The target is a universal stress protein from Kribbella.

Target sequence: MNYDAEERRIQLRQEKAPGTPAIVVGIDGSATSWDAFAWAAGEAVRTHGHLVAVYVMPYAEPTAILAAPYAYGAAASSRQELADEIKADAVRRAGEAGVPISFVSEYGDAIGTLTEIARTVDAHLIVVGRSAKRWHRLTGSLGHRLTCRKDAPVVVVVP

Starting minibinder: MKVAIPLEYYPPERVDEVVAELRERYPGILSIMETASGRFLEIDLSGYDDDEAERIFDEVEAALR

Co-folded model of the target and the binder:
């Protein structure tokens, strides 16, 4: 169990005003993920909702850590710098749109993390950009589990 | 799982033509929904396994382009 992620999810639930619809958006710094962010922000404006921006960082491979510990440390610092930049951009864009926003960065599987966060904030929409890697996982085994629930979120794929 | 594609990026005549053709191929899974955000094409992929769902989504997206 990732203790830091659990604490962050408790804080996330507290940041959203009660009764406010939540919209989860996955961002990775790419142009297509910022297009998805823009769409999600617009939807939050139209619905008077709360935007939850999520940046998911992949775990490092154990073999790479053992083979090059110094290089791993530098790569981890670079990922944190990118996460900080993405957060700053997301907060700025949401502020310009007048949309309340929470930002989450977590290590993990992208699909699993987005789904767990959406469940945490009772989001009805998960918004992602079109990419071969991301959309495939949204229709996979996670999608199957979501279809067993009447209140499952709709996944919006922004072209 | 339900997946949605915002339709604001495509000409309306193209959308209507594509949806009509795809509904013959995949009865009962395509809906055009109206929301505060505009029109969506909603695709109910709950009845398909992963490989089929991916193929259907790819076909729909390609046809809209």
């Amino acid at each position: 169990m990732n203790y830091d992620a659990e604490e962050r999810r408790i804080q996330l639930r507290q940041e959203k005003a009660p009764g406010t619809p939540a919209i989860v958006v996955g961002i990775d710094g790419s142009a297509t993920s910022w297009d998805a962010f823009a769409w999600a922000a617009g939807e939050a404006v139209r619905t008077h909702g709360h935007l939850v921006a999520v940046y998911v960082m992949p775990y490092a491979e154990p073999t790479a850590i053992l083979a090059a510990p110094y290089a791993y440390g530098a790569a981890a610092s670079s990922r944190q710098e990118l996460a900080d930049e993405i957060k700053a951009d997301a907060v700025r864009r949401a502020g310009e749109a007048g949309v309340p926003i929470s930002f989450v960065s977590e290590y993990g599987d992208a699909i699993g993390t987005l789904t767990e966060i959406a469940r945490t904030v009772d989001a009805h929409l998960i918004v992602v950009g079109r990419s071969a890697k991301r959309w495939h996982r949204l229709t996979g085994s996670l999608g199957h589990r979501l279809t067993c629930r009447k209140d499952a979120p709709v996944v919006v794929v922004v072209p | 799982m339900k997946v949605a594609i915002p339709l604001e990026y495509y000409p309306p005549e193209r959308v209507d033509e594509v949806v009509a053709e795809l509904r013959e191929r995949y009865p009962g899974i395509l809906s055009i929904m109206e929301t505060a955000s505009g029109r969506f094409l909603e695709i109910d992929l709950s009845g398909y396994d992963d490989d089929e769902a991916e193929r259907i989504f790819d076909e729909v997206e390609a046809a809209l382009r």

Every structure and outcome here comes from a computed prediction of the interface, and none from measurement.

Trial 1 makes the replacement M1E in the binder, and the calculation disfavors it. In the starting design, this loop methionine rests against target residues L138, T139, G143 and V155, whereas glutamate keeps only T139. A charged group is probably a poor substitute for a flexible, nonpolar one on this largely hydrophobic patch. The starting design remains the incumbent, the best design so far.

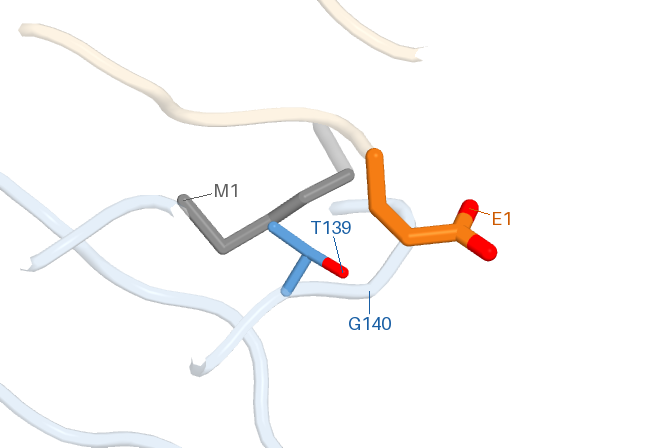
Binder replacement M1E near target T139 and G140, with the old binder laid onto the new pose, the old side chain gray, the new one orange and target residues blue. These views use one predicted model apiece and draw its polar contacts as dashes; only those that persist from model to model count as bonds in the text.

Trial 2 combines Y10F, P11D and E54V, and the set is favored. In a binder loop, F10 lies against target P159 as tyrosine did, while position 11 makes no lasting contact in either form. In the binder's second helix, V54 still touches target H136 but gives up glutamate's hydrogen bond to it and the contact with target W135. These contacts offer no clear reason for the gain, and no single replacement can take the credit. All three enter the incumbent.

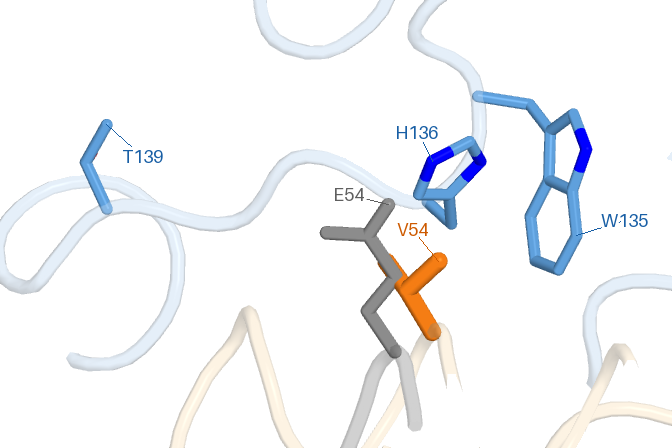
Binder replacement E54V with target W135, H136 and T139.

Trial 3 tests E8Q, to which the calculation is indifferent. Glutamate and glutamine at this binder loop position both form a hydrogen bond with target W39, suggesting that the bond needs no charge. Binder R65 also ceases to sit near the like-charged target R130, with no evident benefit. The incumbent keeps E8.

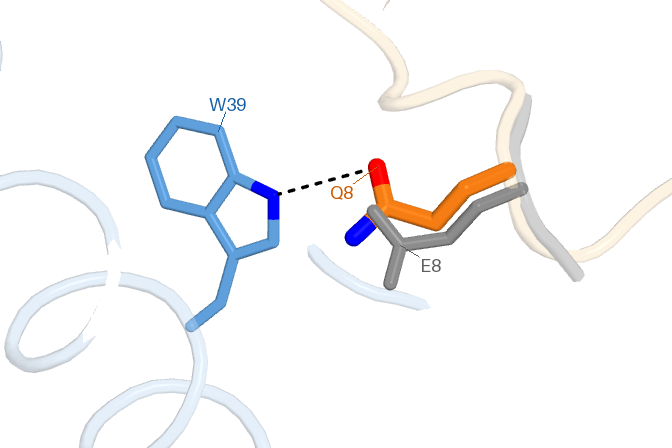
Binder replacement E8Q beside target W39.

In trial 4, K2E is strongly disfavored. K2, in the binder's first strand, forms a backbone hydrogen bond with target V155, the kind that joins neighboring strands in a sheet. E2 loses that bond and only grazes target V154 and V155. Binder M1 also loses target L138, and binder A36 loses target R46. Glutamate has the same backbone atoms as lysine, so the charge reversal may act indirectly, by shifting how the strand sits. K2 stays.

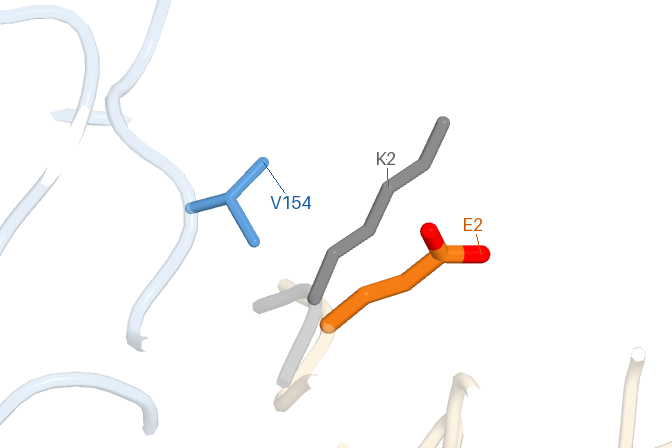
Binder replacement K2E next to target V154.

Trial 5 introduces A36S, which the calculation disfavors. Alanine in this binder loop nestles against target R46, but serine hardly reaches it, and the neighboring binder S37 takes up contact with that arginine. The added hydroxyl may disturb a close fit that suits a plain methyl group. The incumbent is unchanged.

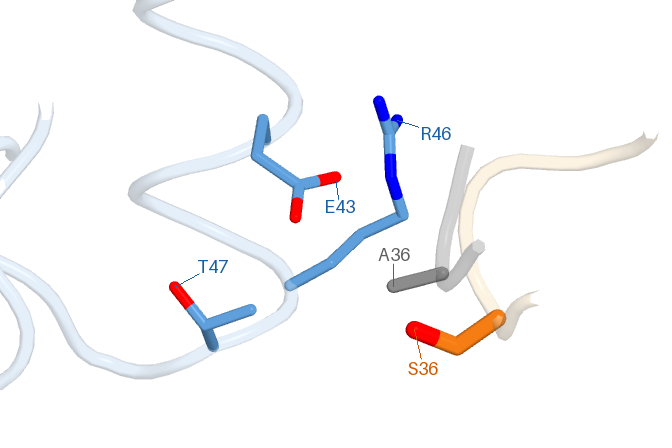
Binder replacement A36S with target E43, R46 and T47.

Trial 6 brings M1F, V3R and E8R together, and the result is disfavored. F1 keeps methionine's contacts with target L138 and V155 and adds target T115 and T147. In the first strand, R3 reaches target L138, where valine only skimmed target V154, V155 and V157. However, R8 loses the hydrogen bond to target W39, and binder V54 leaves target H136. Added contacts therefore need not improve a design, although the cost cannot be assigned to any one replacement. None is kept.

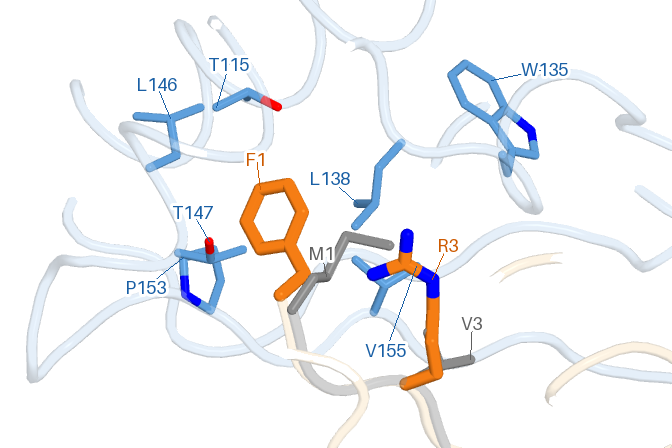
Binder replacements M1F and V3R among target residues including T115, L138, T147 and V155.

Trial 7 tries K2V, and the calculation disfavors it. Unlike glutamate, valine preserves the backbone hydrogen bond to target V155. Elsewhere, binder I5 gains target P159 and binder A36 loses target R46. Valine generally suits strands, so lysine seems to contribute something beyond backbone pairing, perhaps through its length or positive charge. The incumbent retains it.

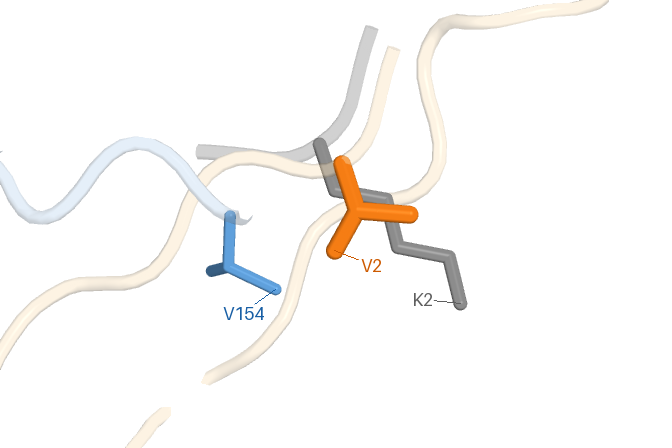
Binder replacement K2V alongside target V154.

Trial 8 shortens a side chain in the binder's third strand with E42D, a change that is disfavored. Glutamate only brushes target V154, and aspartate has no persistent partner on the target. Again binder I5 gains target P159 while binder A36 loses target R46. Such small differences do not readily explain the outcome, and E42 stays.

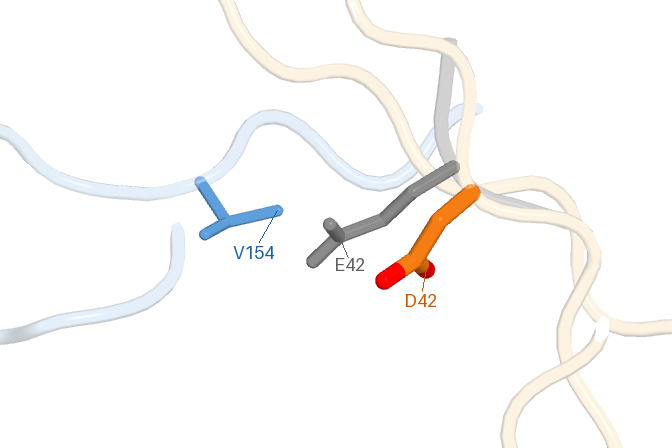
Binder replacement E42D and target V154.

In trial 9, the calculation disfavors F57D. From the binder's second helix, phenylalanine presses against target R130, W135 and V157, and aspartate holds none of them. Binder D50 gains a hydrogen bond to target H144, while binder A36 loses target R46. The likely cost is the exchange of a broad ring for a short, charged group beside aromatic and aliphatic partners. The replacement is dropped.

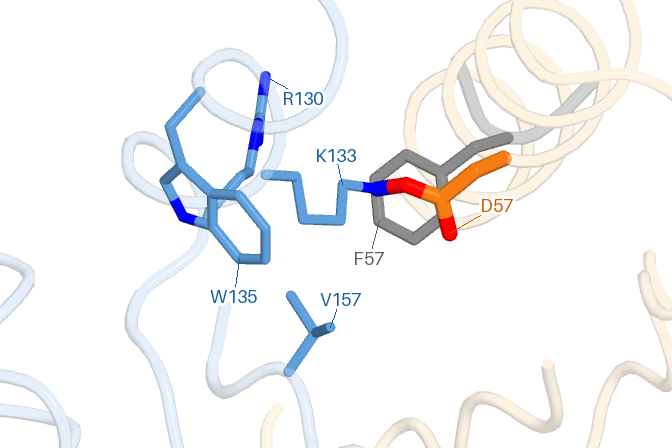
Binder replacement F57D with target R130, K133, W135 and V157.

Trial 10 places P6L in the first strand and is strongly disfavored. Proline fits against target W39, V156 and V158. Leucine keeps W39 and V158, loses V156 and adds a backbone hydrogen bond to target V157. Binder F40 picks up target V156, but binder M1 and A36 lose target L138 and R46, respectively. Proline's compact, rigid ring may set a local shape worth more than an extra hydrogen bond, and P6 remains.

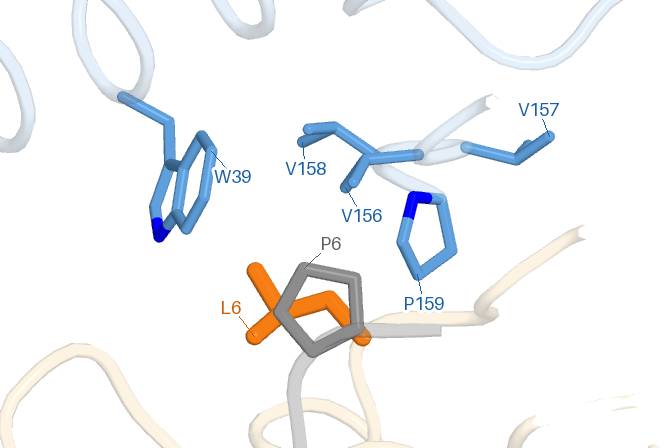
Binder replacement P6L with target W39 and V156 through P159.

Trial 11 makes V54T, which is neither favored nor disfavored. Both side chains lean on target H136 from the second helix. Threonine has nearly the shape of valine, with a hydroxyl in place of one methyl, so this site appears to tolerate some polarity. The incumbent keeps V54.

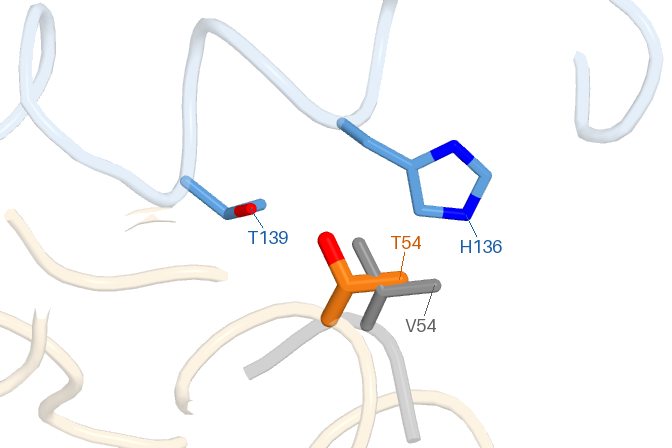
Binder replacement V54T near target H136 and T139.

Trial 12 tests F57H, and the calculation favors it. Histidine keeps phenylalanine's contacts with target W135 and V157 while releasing target R130, and binder P6 gains target P159. Read alongside F57D, this suggests that the site accepts polarity if a flat ring remains, though the contacts do not settle why histidine surpasses phenylalanine. H57 joins the incumbent.

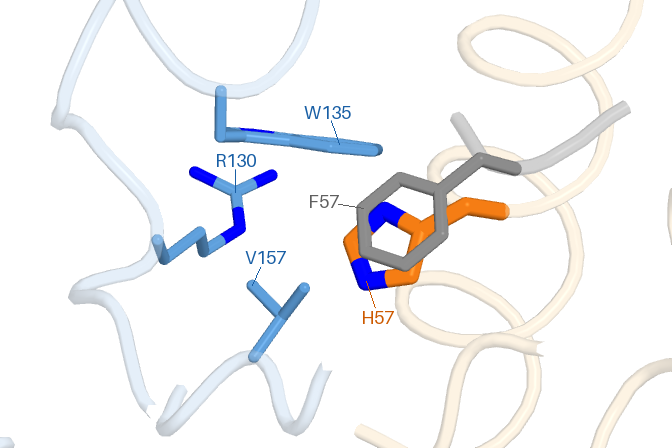
Binder replacement F57H with target R130, W135 and V157.

In trial 13, F40L in the third strand is favored by the calculation. Phenylalanine makes only glancing contact with target L125, whereas leucine settles against target W39. Binder M33 also gains target V154, although binder K2 and A4 lose packing against target V154 and V156, respectively. The smaller, still hydrophobic side chain may let this face of the binder seat more comfortably. L40 is carried forward.

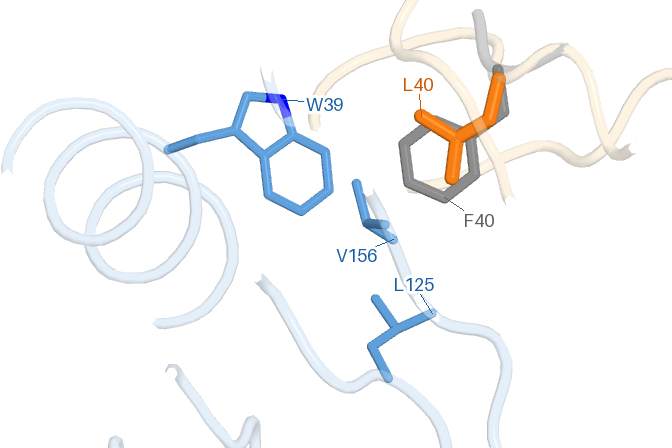
Binder replacement F40L among target W39, L125 and V156.

Trial 14 combines M1L, S37E and E61W, and the calculation disfavors the group. L1 keeps target T139 and adds L142, but loses L138, T147 and V155. In its loop, E37 trades serine's side-chain hydrogen bonds to target E43 and R46 for a salt bridge with R46 and packing on G42 and E43. In the second helix, W61 adds target V157 but cannot keep glutamate's salt bridge with target R130, and binder H57 loses V157. Any of these losses could matter, and the trial does not separate them. The incumbent stands.

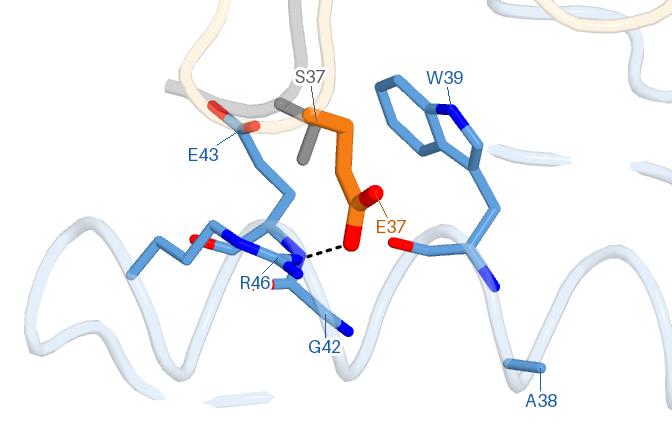
Binder replacement S37E with target A38, W39, G42, E43 and R46.

Trial 15 applies L40F, V54M and R65W, a combination that is strongly disfavored. Binder positions 40 and 54 still touch target W39 and H136, respectively. W65 removes a positive charge near target R130 but makes only faint contact with it and with target P159. Elsewhere, binder M33 loses target V154, binder D50 loses target H136, and binder A36 loses its backbone hydrogen bond to target E43. Undoing the favored F40L plausibly contributes, but its share is unknown. All three are discarded.

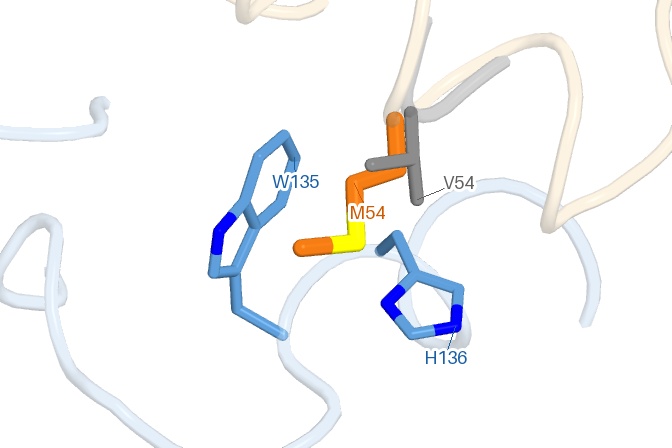
Binder replacement V54M beside target W135 and H136.

Trial 16 repeats E8Q on the current incumbent, and the calculation again shows no preference. The hydrogen bond to target W39 survives with either side chain, supporting the inference that charge matters little here. E8 is retained.

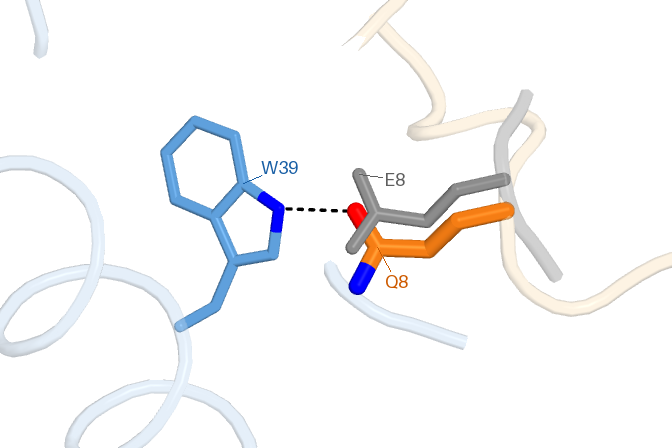
Binder replacement E8Q shown with target W39.

The best design overall carries Y10F, P11D, F40L, E54V and F57H. The calculation strongly favors it over the start, and its interface is predicted with confidence.

Final minibinder: MKVAIPLEYFDPERVDEVVAELRERYPGILSIMETASGRLLEIDLSGYDDDEAVRIHDEVEAALR

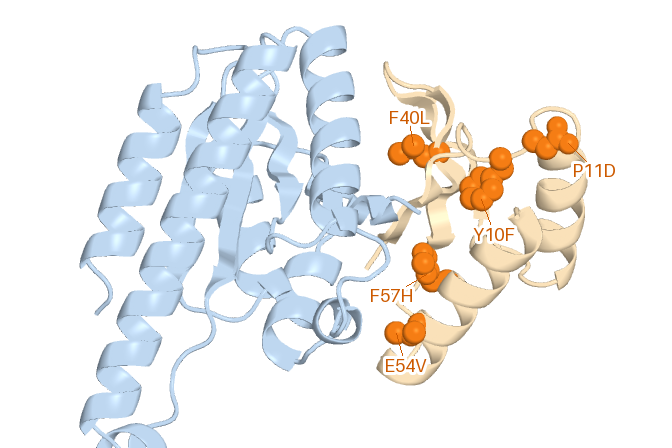
The whole final complex, with the target pale blue, the binder pale orange and side chains that differ from the start as orange spheres.

Against this target, the predictions favor a binder whose first strand pairs, through the backbones of K2 and A4, with target V155 and V157. They prefer lysine at position 2, flexible, nonpolar methionine at position 1 beside target L138 and V155, and compact proline at position 6 against target W39, V156, V158 and P159. Aromatic binder residues 9 and 10 also cover target P159, while either glutamate or glutamine at position 8 supplies a hydrogen bond to target W39.

Around that strand, the favored binder has leucine at position 40 against target W39, and small residues, A36 and S37, beside target E43 and R46. Its second helix offers valine or threonine at position 54 to target H136, and a ring at position 57, preferably histidine, to target W135 and V157. It also keeps the salt bridge from binder E61 to target R130, although neither E61 nor S37 is tested alone.

The predictions argue against acidic residues at binder positions 1, 2 and 57, valine at 2 and leucine at 6, and even against the modest changes A36S and E42D. They also counsel caution with larger side chains that gain local contacts while established ones disappear elsewhere.